The target is acylphosphatase from Enterobacteriaceae.

Target sequence: MEKCVICWVYGQVQGVGFRYFTQQEAGRLGLRGYAMNLDDGSVEVVACGNDERVEKLLAWLKAARPAQRSG

Starting antibody Fv, each chain numbered sequentially (H: marks heavy, L: light, and target residues have no prefix): VH: EVQLVQSGPELKKPGASVKVSCKASGYLSPADDINWVRQAPGQGLEWMGWIDVNTGKPTYADDFKGRFVFSLDTSVSTAYLQISSLKAEDTAVYYCERLAQNPNWGQGTLVTVSS VL: DIQVTQSPSSLSASVGDRVTITCITSTDIGSYLNWYQQKPGKVPKLLISGADYLQPGVPSRFSGSGSGTDFTLTISSLQPEDVATYYCLQFKDDILTFGQGTKVEIK

This is the structural model for those sequences.
Amino acid sequence: MEKCVICWVYGQVQGVGFRYFTQQEAGRLGLRGYAMNLDDGSVEVVACGNDERVEKLLAWLKAARPAQRSG
Amino acid sequence: EVQLVQSGPELKKPGASVKVSCKASGYLSPADDINWVRQAPGQGLEWMGWIDVNTGKPTYADDFKGRFVFSLDTSVSTAYLQISSLKAEDTAVYYCERLAQNPNWGQGTLVTVSS
Amino acid sequence: DIQVTQSPSSLSASVGDRVTITCITSTDIGSYLNWYQQKPGKVPKLLISGADYLQPGVPSRFSGSGSGTDFTLTISSLQPEDVATYYCLQFKDDILTFGQGTKVEIK
Repeated sequence: MEKCVICWVYGQVQGVGFRYFTQQEAGRLGLRGYAMNLDDGSVEVVACGNDERVEKLLAWLKAARPAQRSG
Repeated sequence: EVQLVQSGPELKKPGASVKVSCKASGYLSPADDINWVRQAPGQGLEWMGWIDVNTGKPTYADDFKGRFVFSLDTSVSTAYLQISSLKAEDTAVYYCERLAQNPNWGQGTLVTVSS
Repeated sequence: DIQVTQSPSSLSASVGDRVTITCITSTDIGSYLNWYQQKPGKVPKLLISGADYLQPGVPSRFSGSGSGTDFTLTISSLQPEDVATYYCLQFKDDILTFGQGTKVEIK
């Protein structure tokens, strides 16, 4: 089953790196969409494709956000 | 496939201005970042900064705050680099690059500044 | 700004040799580092993204490794068509930084 999701990611996310890795991971998963900086400082992420792969991307986004911790 | 096509070579005198264009052959997406990279003859790559296509906000590396201005005309899917008060040391190839999505490079624009 | 020190600045090697190029960053950049190849007279080409992700169409003799501050590009068996200058690019934050470049030649 195919679906589209939209989410808004907050934090120190508007540099090139976060959007680059988001697009690379979406591409690896065979998903369509984009990651776009908004005026409020968030990144809008749209991902469309297979349900399971969309869920994998959403999980990846939670793990990949720049809020870094040691260990 | 989206390609970035840059304007042709420029020959300028010191003190003049130049405007380099970078046109996306297809659609310049609001999710795109357009980066500008300088390469002086025989030298390495130097990142100058980028412009966010959605917000229109430029970010400049410290050495490029001043005479260098990034702009967009989204109606024609084109980004611009303008250099004012040209100096001999501005002689270089200037590249535009998309990085955040579908990374690719323009073919480069040689700007030559000589008396 | 995050500083990037790339070494060596140049090297000369024989066909078939293993070649190693390094980039060291002034702060922890995770895996936010790309490797580019620029052949003489050509535009740069992305070889490896995110420190170790080989781009489609790039020969498998190229590999990348590292995270944090120390990064390596390896060519397992140098070929004549690999004559080029190689650059790393850190892209962790709003300001990006290229390494100085490594010119690779065949002796």

All structures here are modeled target–binder complexes, and the binding outcomes drawn from them are predictions, not measurements.

The first mutant combines H:A100L in CDR-H3 with L:F91D in CDR-L3. H:A100 rests against target R19, while L:F91 contacts helix residues G17 and Y20 and shares a backbone hydrogen bond with G17. The mutant scores below the starting design, which remains the parent sequence. No reliable pose emerges. Leucine may crowd R19, or aspartate may bring an unpaired charge to a nonpolar patch.

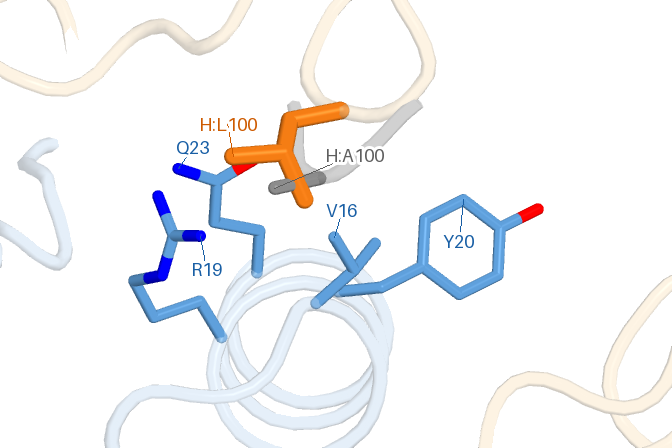
H:A100L beside target V16, R19, Y20 and Q23, with the old side chain gray, the new one orange and target residues blue. Here and below, any dashes link polar atoms that lie close in one sampled model; the text counts only contacts that most of the models share.

H:P30L replaces a CDR-H1 proline lying against M36 on a target strand, and L:Y53E replaces a CDR-L2 tyrosine that grazes Q24 and R28. The pair is predicted to impair binding. The model cannot place this mutant with confidence, though losing proline could plausibly loosen the loop that meets M36.

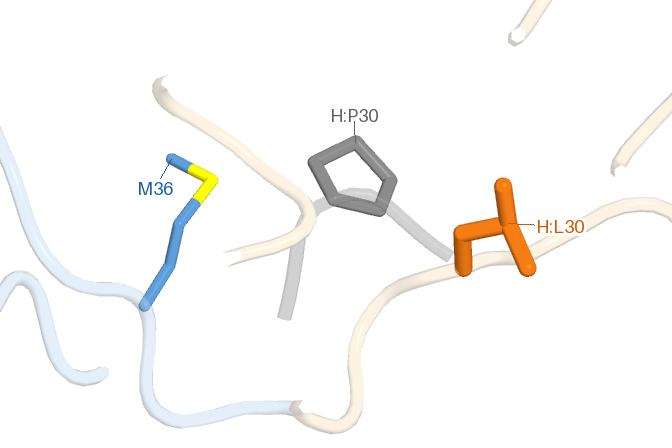
H:P30L overlaid on the parent's pose, near target M36.

H:D33Q, L:G50I and L:Q55S come together. H:D33 in CDR-H1 contacts V16, and the two CDR-L2 residues only brush F21 and Q24, respectively. Predicted affinity is about unchanged, and the parent sequence stays. H:Q33 hydrogen-bonds to R19, H:D52 gains a salt bridge to it, and L:I50 reaches F21 and Q24. Lost packing on M36, R19 and Q23 may cancel these additions.

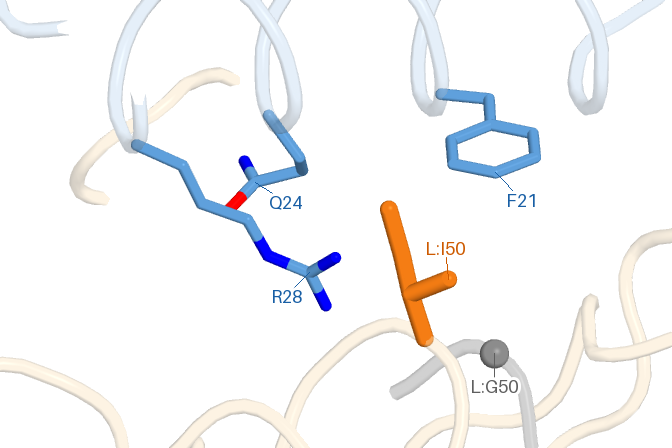
L:G50I with target F21, Q24 and R28.

L:S31A alters a CDR-L1 serine at the edge of F21, and L:S49P a framework serine that touches and hydrogen-bonds to Y20. The mutant scores level with the parent sequence and is not kept. L:A31 settles against F21, while L:P49 stays on Y20 without the hydrogen bond. Either that bond matters little or the added nonpolar contact compensates.

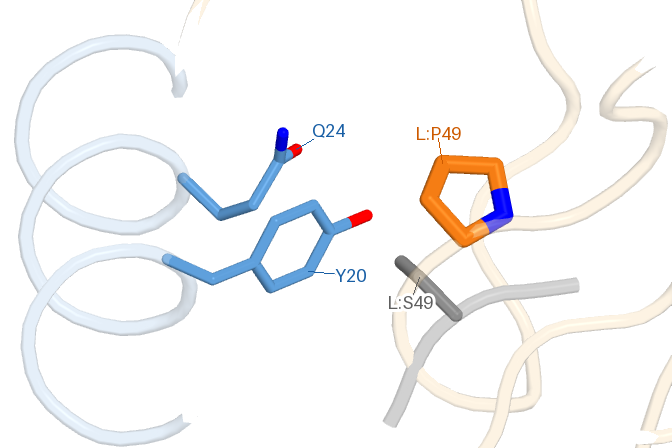
L:S49P with target Y20 and Q24.

H:W50E changes a CDR-H2 tryptophan covering V16 and R19, alongside L:L96Y in CDR-L3, where leucine barely reaches V16. The result is a predicted loss. With no dependable pose, contacts cannot show whether removing one ring or adding another near V16 is responsible.

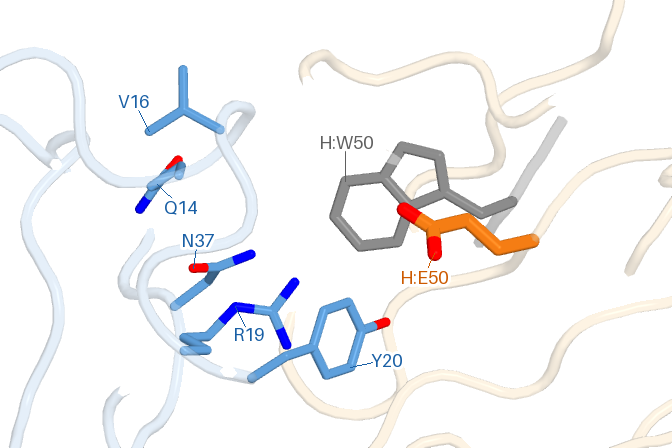
H:W50E among target Q14, V16, R19, Y20 and N37.

H:L99I, L:Y32W and L:F91L all face the target helix. H:L99 in CDR-H3 contacts V16 and Y20, L:Y32 in CDR-L1 contacts G17 and F21, and L:F91 sits on G17 and Y20. Predicted affinity increases, making this the parent sequence. H:I99 keeps both partners, L:W32 adds F18, and H:A100 picks up Y20. L:L91 trades Y20 for F21 and gives up the backbone hydrogen bond. A larger ring beside a smaller aliphatic residue may fit this hydrophobic surface better, though no single mutation can take the credit.

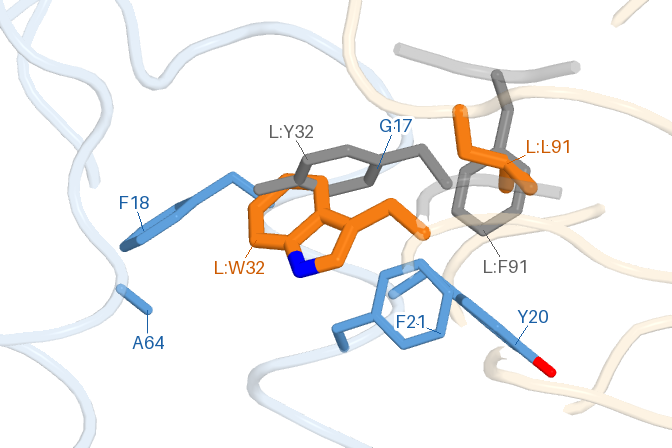
L:Y32W and L:F91L with target G17, F18, Y20, F21 and A64.

H:D32S changes a CDR-H1 residue just within reach of R19, and L:L91G removes the side chain lying on G17 and F21. This mutant scores below the parent sequence. H:S32 remains peripheral and L:G91 hardly meets the helix. Contacts appear at L31, Y34 and F21 of the target, but H:D33 and H:I99 leave V16, and H:T55 leaves D39. Emptying the leucine's space probably lets the interface shift.

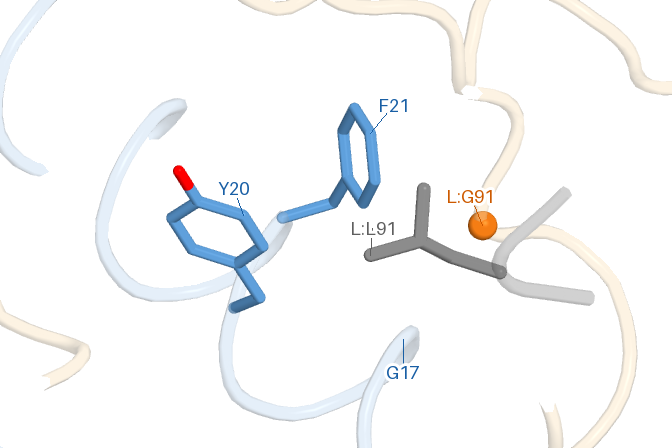
L:L91G with target G17, Y20 and F21.

H:D33K reverses a charge that now forms a salt bridge with R19 while touching V16. Its companion, H:N54E in CDR-H2, replaces an asparagine that contacts M36 and hydrogen-bonds to the N37 backbone. A large predicted loss follows, with no credible pose. Lysine would be expected to repel R19, and glutamate lacks asparagine's hydrogen-bond donor.

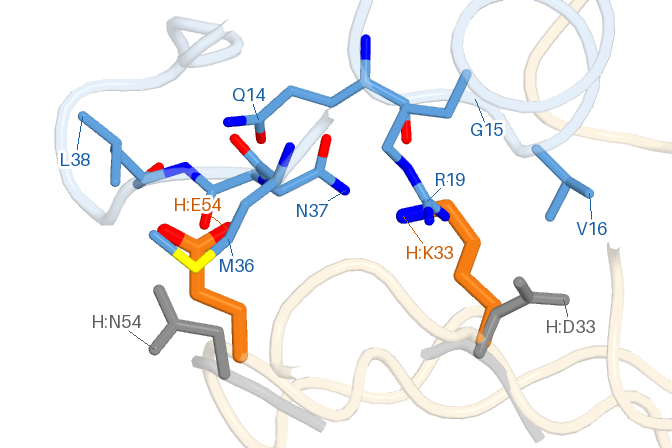
H:N54E and H:D33K overlaid on the parent's pose, with target Q14, G15, V16, R19, M36, N37 and L38.

H:D33E lengthens the acid that meets V16 and R19, while L:K92R changes a CDR-L3 lysine with no consistent target contact. Together they are predicted to improve binding, and both are carried forward. H:E33 preserves the packing and salt bridge, and L:R92 hydrogen-bonds to the A64 backbone. H:W50 moves from R19 toward Q14, and H:A100 and L:L96 lose contact with Y20 and V16, respectively. The new anchor at A64 or glutamate's longer reach could account for the gain.

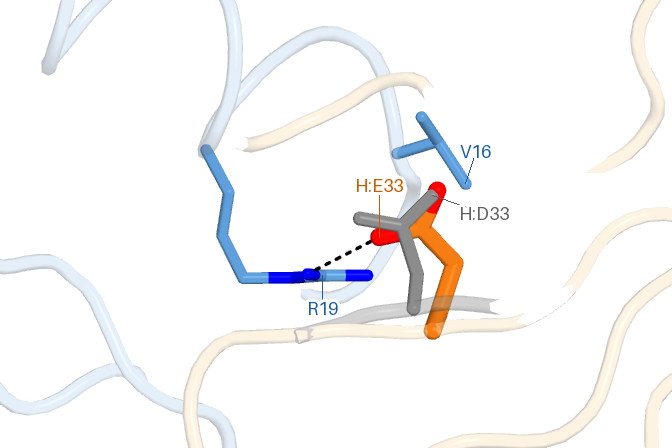
H:D33E with target V16 and R19.

H:W50E returns, this time with L:Y53S. The tryptophan now lies against Q14 and V16, and the tyrosine skims Q24. The mutant scores above the parent sequence and replaces it. H:E50 retains V16, L:S53 makes no lasting contact, and L:S49 loses its packing on Y20. H:D52 gains a salt bridge to R19, perhaps because removing the ring lets the acids gather around the arginine. The earlier loss with H:W50E may therefore reflect L:L96Y or the different parent sequence.

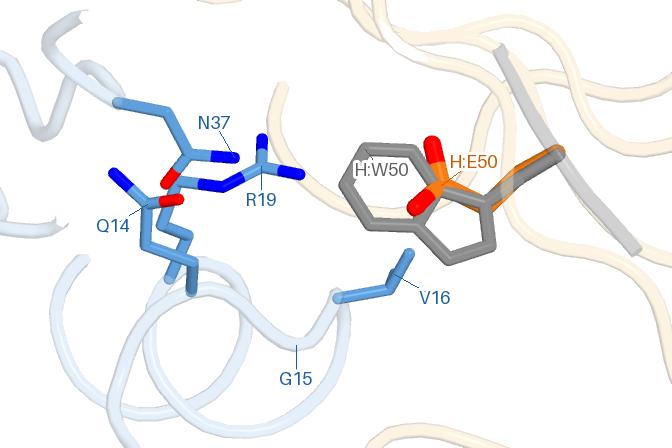
H:W50E with target Q14, G15, V16, R19 and N37.

H:E33D shortens the acid on V16 and R19, L:G50S adds a side chain at the fringe of F21, and L:L91P replaces the leucine on G17 and F21. Predicted affinity decreases sharply, and the pose becomes uncertain. Aspartate has paired with R19 before, so a proline distorting CDR-L3 is a likelier suspect, although the mutations are not separated.

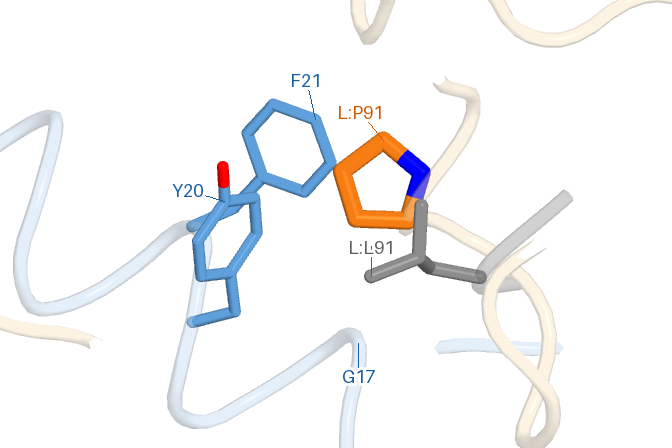
L:L91P with target G17, Y20 and F21.

H:E50Q neutralizes the glutamate beside V16, L:L33I changes a CDR-L1 residue that scarcely touches F21, and L:L91S replaces the leucine against G17 and F21. The mutant scores far below the parent sequence. No convincing pose is found. Serine likely covers the helix poorly, and less negative charge near R19 may add to the cost.

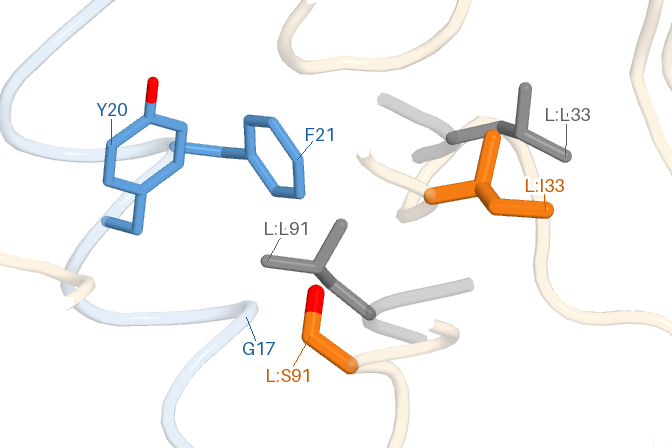
L:L91S and L:L33I with target G17, Y20 and F21.

H:A100S, L:W32M and L:L96W change the alanine on R19, the tryptophan spanning G17, F18 and F21, and the leucine grazing V16. They are predicted to impair binding severely, and the complex cannot be modeled confidently. Methionine lacks tryptophan's broad, flat face, and a ring at L:96 may crowd the space near V16, as tyrosine may have done.

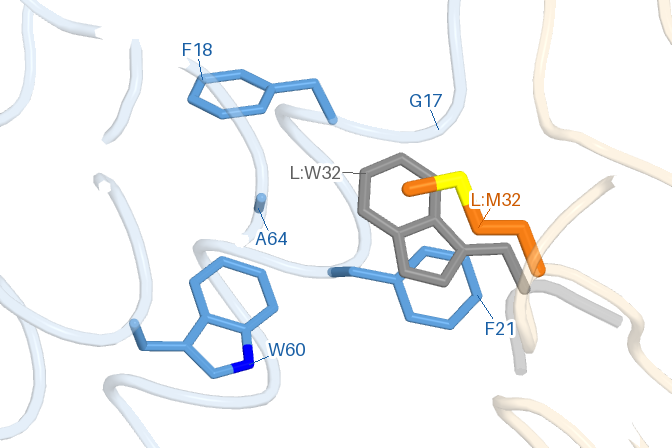
L:W32M with target G17, F18, F21, W60 and A64.

H:N35A, L:S49Q and L:L91M replace a CDR-H1 asparagine marginally touching V16, the serine hydrogen-bonded to Y20, and the leucine on G17 and F21. The predicted loss is large. H:A35 has no stable contact, L:Q49 lies on Y20 and Q24 without the hydrogen bond, and L:M91 swaps G17 for Y20. H:A100 also leaves R19, and L:D94 loses its hydrogen bond to the G15 backbone. The longer side chains may nudge the antibody out of position.

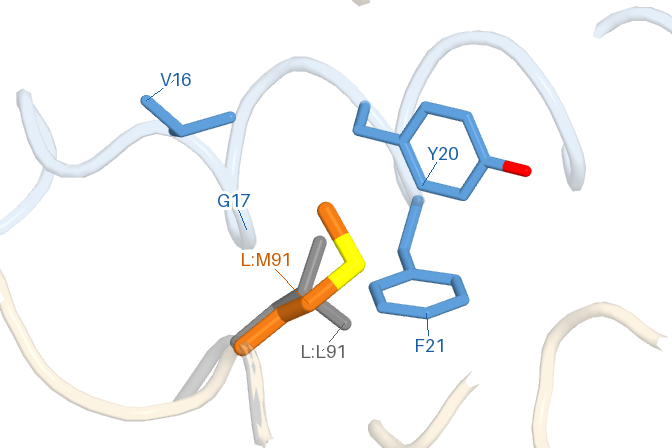
L:L91M with target V16, G17, Y20 and F21.

H:D52E extends the CDR-H2 aspartate that forms a salt bridge with R19 and both touches and hydrogen-bonds to N37. With it comes L:S31G, at a serine that lightly contacts F21. Predicted affinity decreases steeply. H:E52 holds N37 but loses R19, as do H:A31 and H:A100, and L:G31 drops out of the interface. The extra methylene probably misplaces the carboxylate and disturbs the arginine's surroundings.

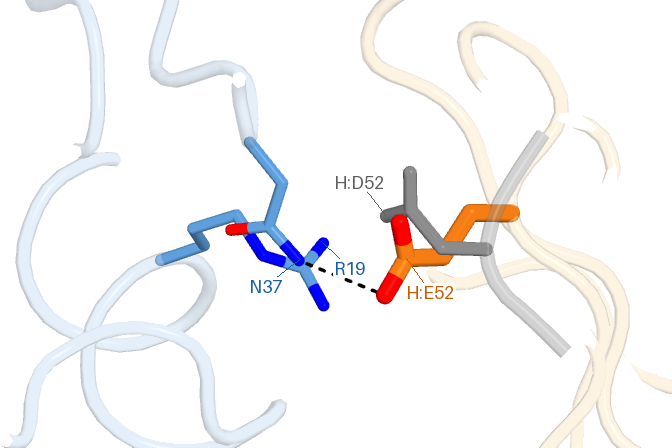
H:D52E with target R19 and N37.

The best design overall carries H:D33E, H:W50E, H:L99I, L:Y32W, L:Y53S, L:F91L and L:K92R. It scores far above the starting design and has a confidently predicted interface.

Final sequence: VH: EVQLVQSGPELKKPGASVKVSCKASGYLSPADEINWVRQAPGQGLEWMGEIDVNTGKPTYADDFKGRFVFSLDTSVSTAYLQISSLKAEDTAVYYCERIAQNPNWGQGTLVTVSS VL: DIQVTQSPSSLSASVGDRVTITCITSTDIGSWLNWYQQKPGKVPKLLISGADSLQPGVPSRFSGSGSGTDFTLTISSLQPEDVATYYCLQLRDDILTFGQGTKVEIK

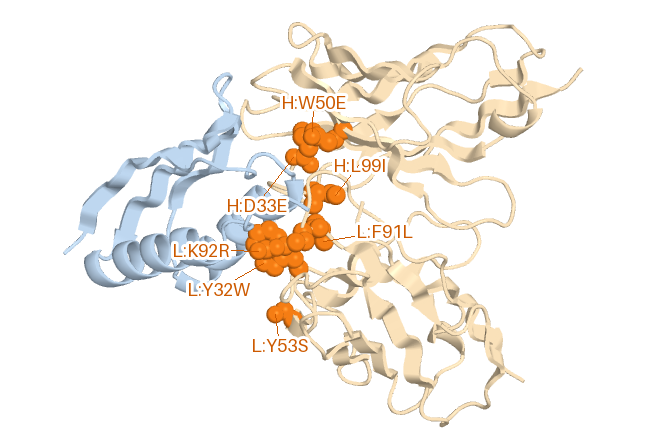
The final complex, with the target pale blue, the binder pale orange and side chains that differ from the start as orange spheres.

The predictions favor a binder that surrounds target R19 with well-placed acids and covers the neighboring helix surface with hydrophobic side chains. Glutamate at H:33 and aspartate at H:52 supply the salt bridges, while H:A31 offers R19 a backbone hydrogen bond and the small H:A100 sits against it. H:E50 and H:I99 meet V16, the latter also reaching Y20. Tryptophan at L:32 and leucine at L:91 cover G17 and F21, with the ring extending to F18. Around this core, H:P30, H:N54 and H:T55 hold the stretch from M36 to D39, L:S49 hydrogen-bonds to Y20, and L:R92 and L:D94 bond to the backbone at A64 and G15.

Since every mutant combines mutations, the warnings are tentative. The predictions disfavor a positive charge at H:33, a longer acid at H:52, replacement of H:A100, loss of the ring at L:32 and aromatic bulk at L:96. At L:91, aspartate, glycine, proline, serine and even methionine appear only in mutants with predicted losses, so leucine is the favored choice there.